A phenylalanine projecting from a loop, with an arginine beside it, marks the binding site on this target, a heavy-metal-binding protein from Pedobacter (possibly a single domain of it). The binder is an 81-residue minibinder. All structures are computed, and each verdict on binding is predicted from the modeled interface rather than measured.

Target sequence: MKKLLTLAAGTLLFLSSCATRVNYIGRTYNPTTDVELFFNTNDVPKKFEVIGKIQGENYGFRNFERLQTKIVEEAKKHGADAIIISGMGDQFLGSEKKTTTETKGTTTTSTTTRADATVPTITADFIKYK

Starting binder sequence: SEQLIKMNVIFLIMMYRRMFKQFADDNEMQYEYLEDMREYVEELLEELEEPNEELEELLEKIKERIKVLEIIQEVIEELLQ

Modelled complex:
Amino acid sequence: MKKLLTLAAGTLLFLSSCATRVNYIGRTYNPTTDVELFFNTNDVPKKFEVIGKIQGENYGFRNFERLQTKIVEEAKKHGADAIIISGMGDQFLGSEKKTTTETKGTTTTSTTTRADATVPTITADFIKYK
Amino acid sequence: SEQLIKMNVIFLIMMYRRMFKQFADDNEMQYEYLEDMREYVEELLEELEEPNEELEELLEKIKERIKVLEIIQEVIEELLQ
């Protein structure tokens, strides 16, 4: 295979992998193999402590399965016993962010936010049972 | 698994609702977004071994909104003649 073709193939694969990203902040324990999934804190049947939080970037509904898999893999990797899906938020992508975010508490910001770009994100807590 | 399917359905319902705010004044973007979502939901229903009532209800809502957008577009085109 010529070096030029290998470089092009590598670039395409790299761009694909950047479409699904997660950000974890928390503690890490010995990896787990089975992770339970909850949509409400009140559904958790055991006493637990939150060991960290994860935010999953989602650029659309077609990428959701990959994001789900990545979040579960991260929970196992960091030693969580369960995940609590805490909600969905919006992540700013926007080029217009330069002017609006600096003016907290001024009226000027309300007129320039019309071009904001956002995507839905998934947030979740990683927990360990006591 | 059943929990992952439930997560996917909840996510799709939330994205459907979000679309109305995100594209509130842009019927063309709503239409394109909903056609893509319709295709995805139909694919998902074909892959499931058992019917999913919540996903089927979402599909019907998507189809109904697409029809409304088509009617709106036809009216607009008639007014611009």

The loop residues are target F61 and R62. Binder L12, Y33, D36, M37 and Y40 surround the ring, while binder D36, E39 and E43 form salt bridges with the arginine. The binder's first helix also covers a largely nonpolar surface that includes target L37, F39, F64, M88 and P120. Each trial mutates the working design, the best binder up to that point, and is judged against it.

Trial 1, M14R+Q22F, underperforms the starting design by a wide margin in silico. Binder M14, on the first helix, rests against target M88, whereas binder Q22 has no consistent partner. The variant cannot be placed reliably on the target. A charge beside a nonpolar methionine is a plausible cause, but the effects of the two mutations cannot be separated.

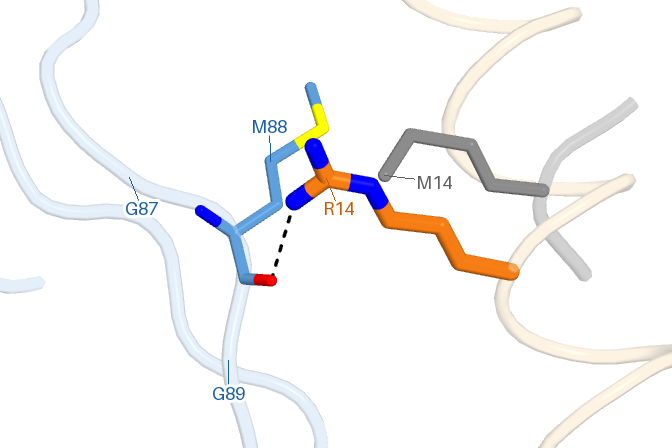
Binder M14R near target G87, M88 and G89, with the old side chain in gray, the new one in orange and target residues in blue. Dashes in these pictures mark polar contacts in a single prediction; the text follows the consensus of the predictions, so the two can differ.

Trial 2, L4D+R18M, is predicted to be harmful. On the first helix, binder L4 makes a backbone hydrogen bond to target Q68, and binder R18 pairs with target D90 while leaning on P120. The variant's binding geometry is uncertain. Methionine cannot supply the salt bridge, although the new aspartate may also contribute to the loss.

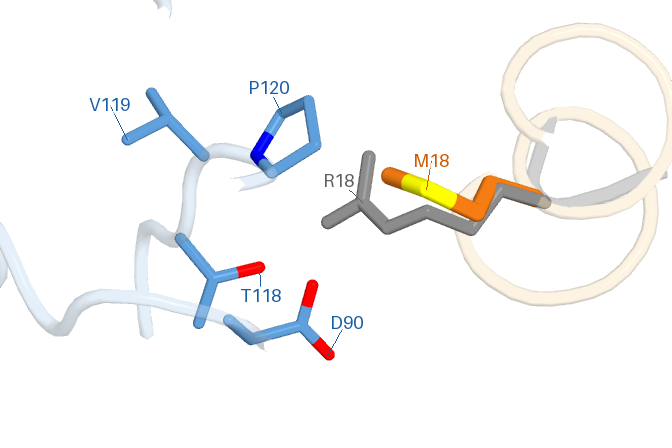
Binder R18M, overlaid on the earlier pose, with target D90, T118 and P120.

In trial 3, R18Q alone underperforms in silico. Glutamine can form hydrogen bonds, but it is shorter than arginine and offers no charge to target D90. No dependable complex emerges, which suggests that polarity alone is insufficient at this position.

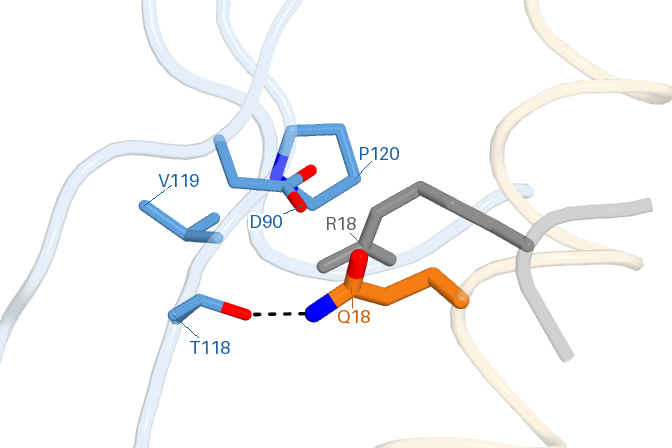
Binder R18Q beside target D90, T118, V119 and P120.

Trial 4 introduces Y40F, and the predicted effect is harmful. Binder Y40, on the second helix, lies against target F61 and R62. Phenylalanine keeps the ring and removes only the hydroxyl, yet the variant has no well-defined placement. The original contacts do not explain why that hydroxyl should matter.

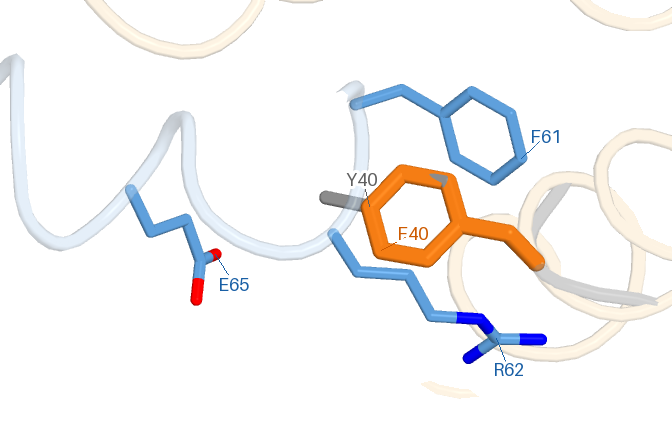
Binder Y40F, superimposed on the earlier pose, near target F61, R62 and E65.

L12K, in trial 5, is predicted to be very harmful. Binder L12 reaches from the first helix to target F61, and with lysine there the complex is no longer modeled with confidence. A charged group probably fits poorly in the nonpolar enclosure around the ring, where it would have to give up surrounding water.

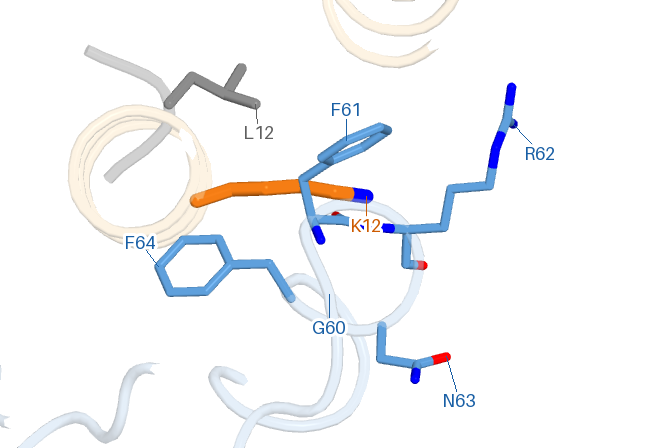
Binder L12K, placed on the earlier pose, beside target G60, F61, R62 and F64.

Trial 6, M7I, underperforms heavily in silico. Binder M7 extends from the first helix into a pocket lined by target L37, F39, F64, Q68, I85 and I122, and no reliable contacts can be assigned to its replacement. Isoleucine is also nonpolar, but it is shorter and branches next to the backbone, so it may fail to reach into the pocket.

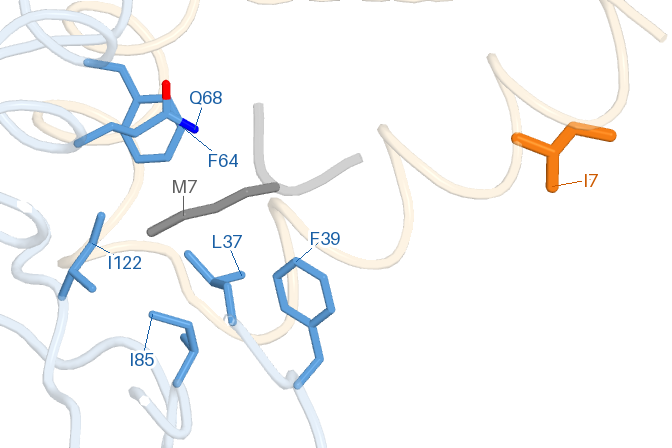
Binder M7I, overlaid on the earlier pose, among target L37, F39, F64, Q68, I85 and I122.

Trial 7 combines R18Y+Y33Q and is predicted to be strongly harmful. The pair removes the charge facing target D90 and a second-helix ring that lies against target F61, leaving the binder's position unresolved. Either loss could account for the result, and this trial does not distinguish between them.

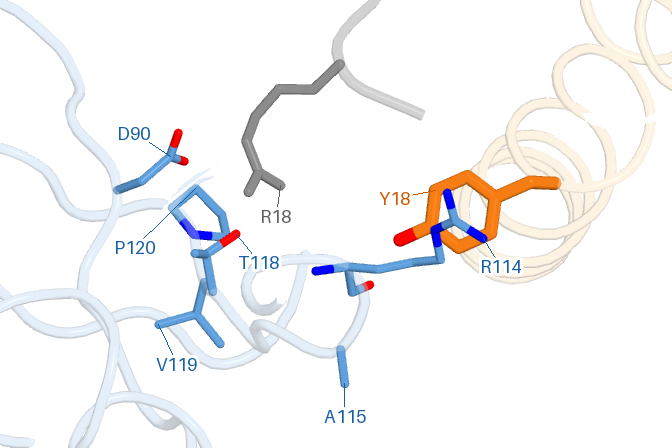
Binder R18Y, superimposed on the earlier pose, with target D90, R114, T118 and P120.

With R18F+E39Y, trial 8 underperforms in silico. Both original residues make salt bridges, binder R18 with target D90 and binder E39 with target R62. The variant yields no trustworthy arrangement, so the aromatic rings apparently do not make up for the lost charge pairs. The starting sequence remains the working design.

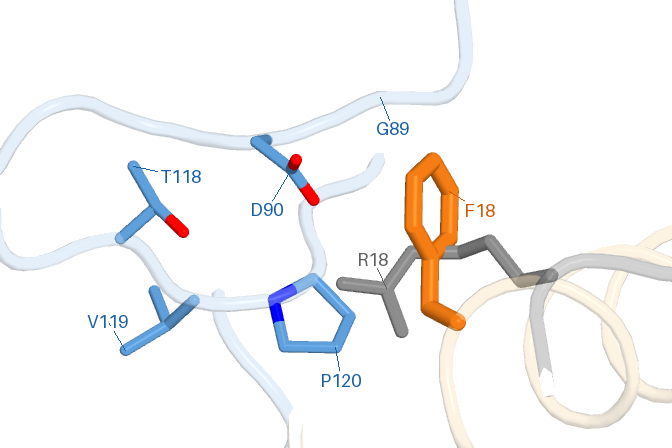
Binder R18F near target G89, D90, T118 and P120.

Trial 9, M14F, outperforms the working design by a large margin in silico. Where methionine meets only target M88, phenylalanine also covers G89 and P120, and elsewhere binder L4 settles against target Q68. A broad, flat ring probably suits this patch because glycine, having no side chain, leaves the target's strand accessible. M14F is carried forward.

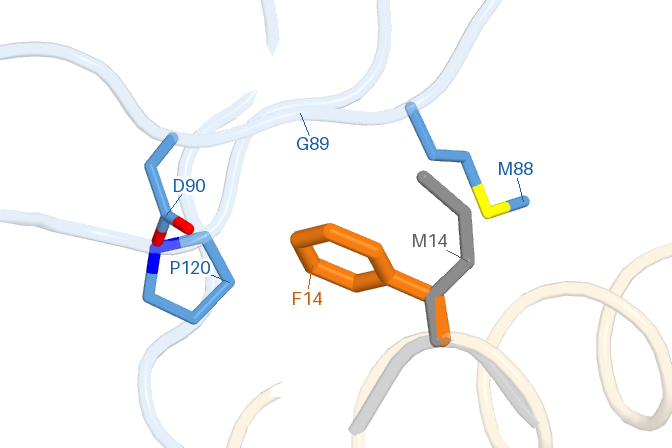
Binder M14F, with the old binder laid onto the new pose, beside target M88, G89, D90 and P120.

In trial 10, F11L is predicted to be highly harmful. In the working design, binder F11 sits on the first helix among target F64, M88, P120 and I122. The leucine variant has no dependable binding mode. Leucine stays nonpolar but is smaller and lacks a ring, so it likely underfills this central space.

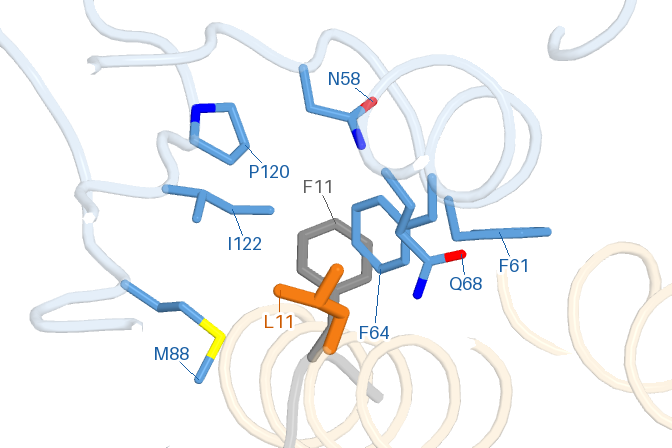
Binder F11L among target N58, F61, F64, M88, P120 and I122.

Trial 11, E32N+Y40E, greatly underperforms in silico. Binder E32, on the second helix, only grazes target T6, whereas binder Y40 lies along target F61 and R62. The new contacts cannot be established. Exchanging a ring for a carboxylate next to target F61 seems the likelier problem, despite the nearby arginine, although neither mutation is tested alone.

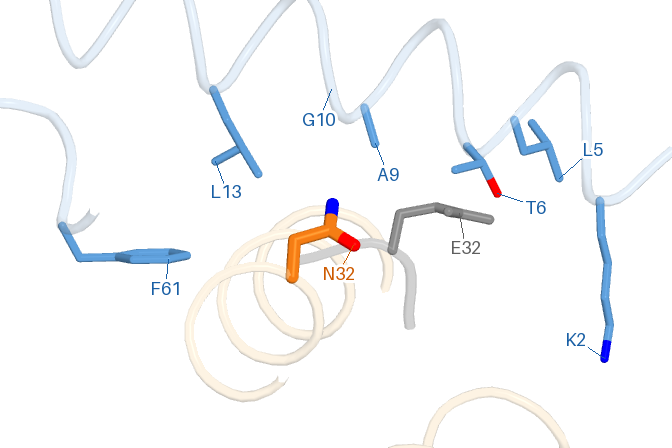
Binder E32N, placed on the earlier pose, near target L5, T6, A9 and F61.

For trial 12, L12Y, the prediction is a very harmful effect. Leucine at this binder position touches target F61, while the tyrosine variant cannot be positioned with any certainty. Tyrosine may crowd a ring that already has several neighbors. Together with L12K, this points to a need for a compact, nonpolar side chain.

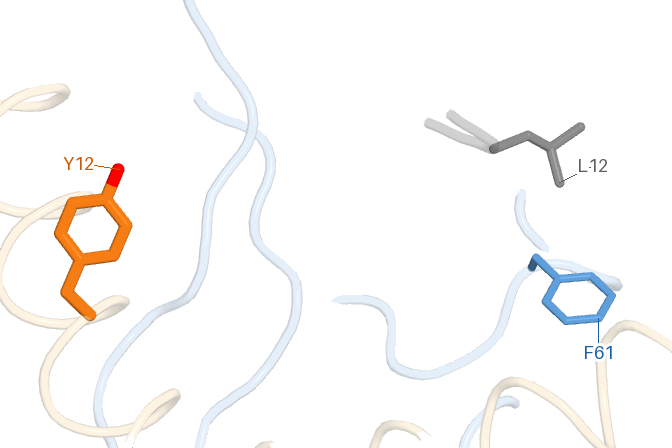
Binder L12Y, overlaid on the earlier pose, next to target F61.

Trial 13 makes F14S, which underperforms sharply in silico. The phenylalanine's coverage of target M88, G89 and P120 shrinks to a glancing contact with M88 and G89, and binder Q3 loses its contact with target F39. Serine appears too small and polar to cover this patch, consistent with the predicted gain from M14F.

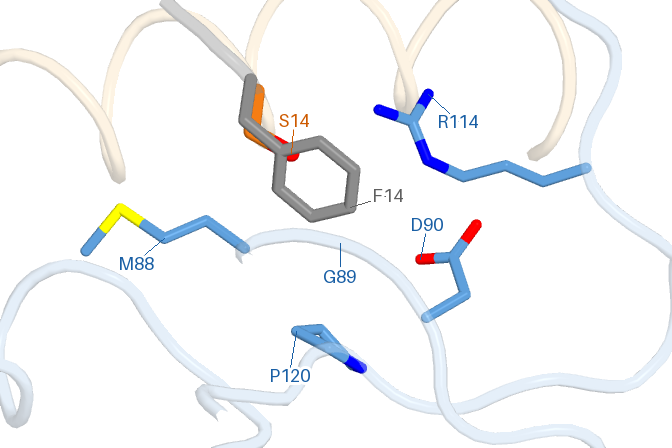
Binder F14S facing target M88, G89, D90 and P120.

F11W, in trial 14, is predicted to be helpful. Tryptophan keeps the contacts with target F64, M88, P120 and I122, adds N58 and T121, and forms a hydrogen bond to the backbone of target G60. The larger ring system and its NH donor plausibly suit a nonpolar space with a polar edge. Nearby, binder M15 gains contact with target F61, and binder R18 lies against target D90 but loses a hydrogen bond to the backbone of target T118. The working design now carries F11W+M14F.

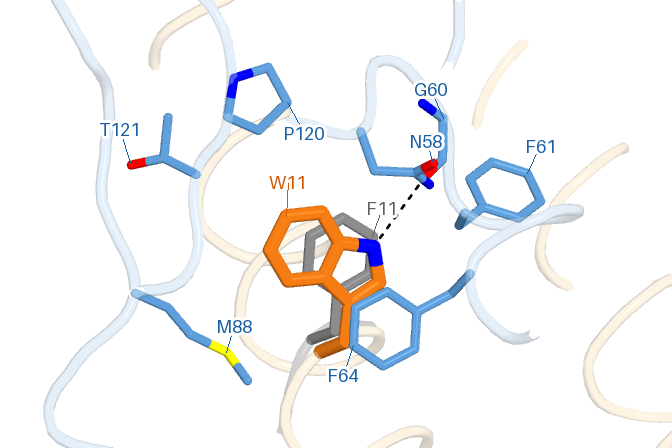
Binder F11W among target N58, G60, F64, M88, P120 and T121.

Trial 15, M7Y, underperforms severely in silico. Binder M7 at this stage contacts target L37, F39, F64, Q68 and I85, and the tyrosine variant gives no reliable complex. One possible explanation is that tyrosine directs its hydroxyl into a mostly nonpolar pocket without finding a hydrogen-bond partner.

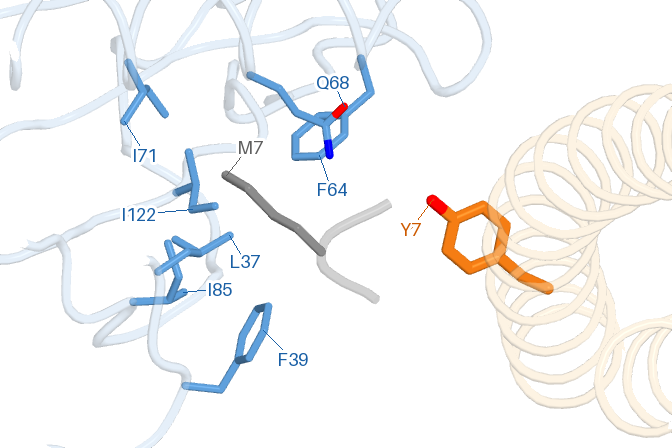
Binder M7Y, superimposed on the earlier pose, with target L37, F39, F64, Q68, I71 and I85.

Trial 16 applies R18Y on its own and is predicted to be very harmful. Binder R18 lies against target D90 and P120, forming a salt bridge to D90 and a hydrogen bond to target T118. With tyrosine, the binder's placement becomes uncertain. Every replacement tried here is uncharged, which suggests that the position depends on arginine's charge and flexible reach.

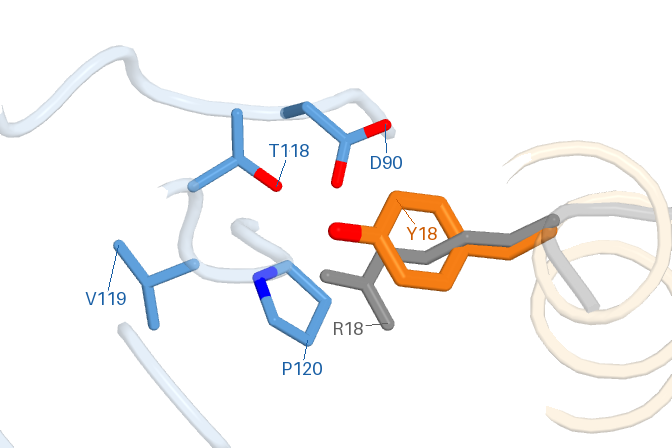
Binder R18Y, placed on the earlier pose, beside target D90, T118, V119 and P120.

In trial 17, M37Q underperforms by a wide margin in silico. Binder M37, on the second helix, forms part of the wall around target F61, and the variant has no clear docking arrangement. Glutamine is similar to methionine in length, so the likely difficulty is its polar amide against the aromatic ring.

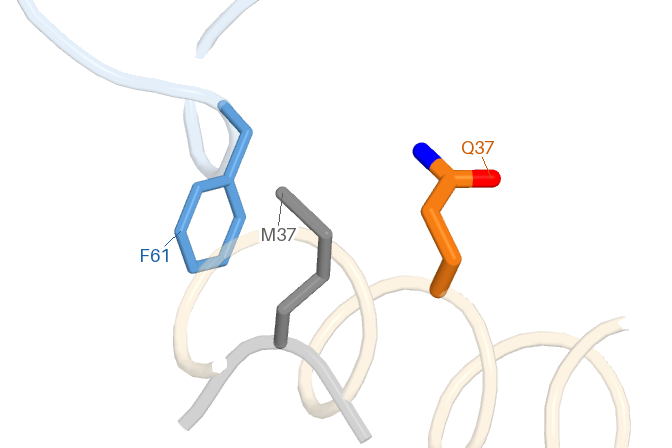
Binder M37Q, overlaid on the earlier pose, near target F61.

Y33P, the mutation in trial 18, is predicted to be strongly harmful. Binder Y33 also flanks target F61, and the proline variant's contacts remain undetermined. Proline removes the aromatic surface and lacks the backbone NH used in helical hydrogen bonding, so lost packing and a distorted second helix may both contribute.

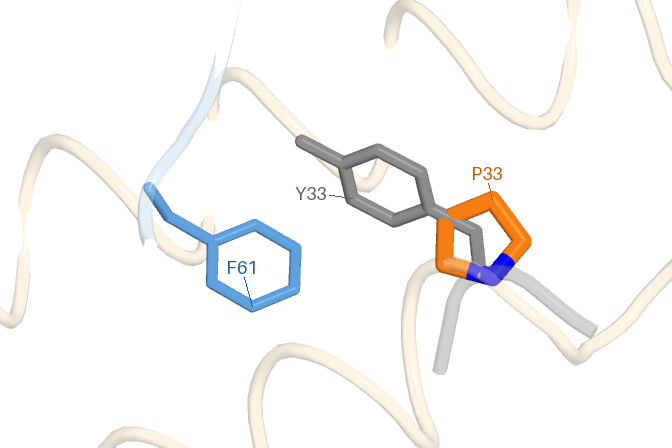
Binder Y33P, superimposed on the earlier pose, beside target F61.

Trial 19, M7W+I10M, outperforms the working design in silico. Binder W7 retains the contacts with target L37, F39, F64, Q68 and I85 and also reaches I71 and I122. One turn along the helix, binder M10 meets target F39 and M88, as isoleucine does. The added contacts suggest that tryptophan fills the pocket more fully, without tyrosine's hydroxyl, but the gain can be assigned only to the pair. Both mutations are kept.

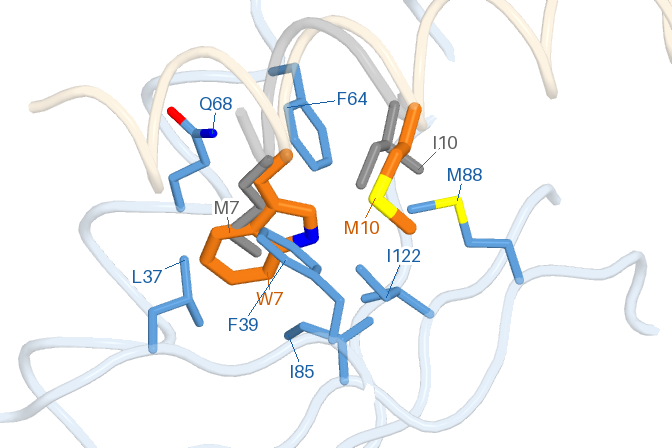
Binder M7W+I10M among target L37, F39, F64, Q68, I85, M88 and I122.

The best design overall is that of trial 19, which carries M7W+I10M+F11W+M14F, all on the first helix. It far outperforms the starting binder in silico, and its interface is modeled with confidence.

Final binder sequence: SEQLIKWNVMWLIFMYRRMFKQFADDNEMQYEYLEDMREYVEELLEELEEPNEELEELLEKIKERIKVLEIIQEVIEELLQ

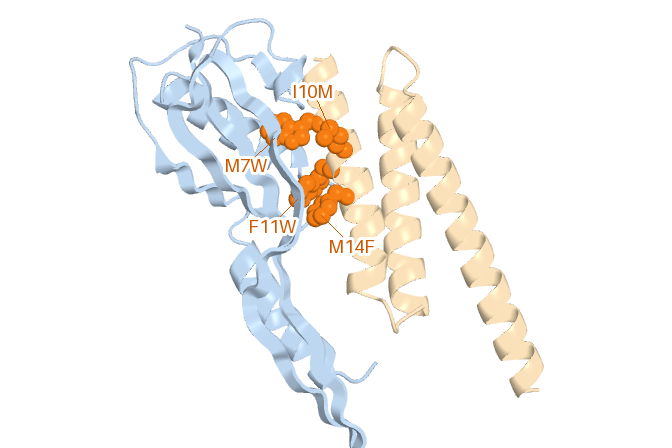
The whole final complex, with the target in pale blue, the binder in pale orange and the side chains that differ from the start as orange spheres.

Against this target, the predictions favor large aromatic side chains along one face of the binder's first helix. Tryptophan at position 7, tested together with methionine at 10, occupies the pocket around target L37, F39, F64 and I71. Tryptophan at 11 combines nonpolar packing with a hydrogen bond to target G60, and phenylalanine at 14 covers target M88, G89 and P120. Arginine is preferred at 18, opposite target D90 and T118.

Around the target loop, the predictions favor the original arrangement, with binder L12, Y33, M37 and Y40 enclosing target F61. Binder D36, E39 and E43 pair with target R62 in the model, although their individual contributions are untested. The changes to avoid are smaller side chains at 11 or 14, loss of the positive charge at 18, charged or amide groups in place of the nonpolar contacts with target F61, and proline at 33. Nonpolar or aromatic character alone is not enough: isoleucine or tyrosine at 7, tyrosine at 12 and phenylalanine at 40 are all predicted to weaken binding, so each side chain appears to need the shape and polarity of its own part of the site.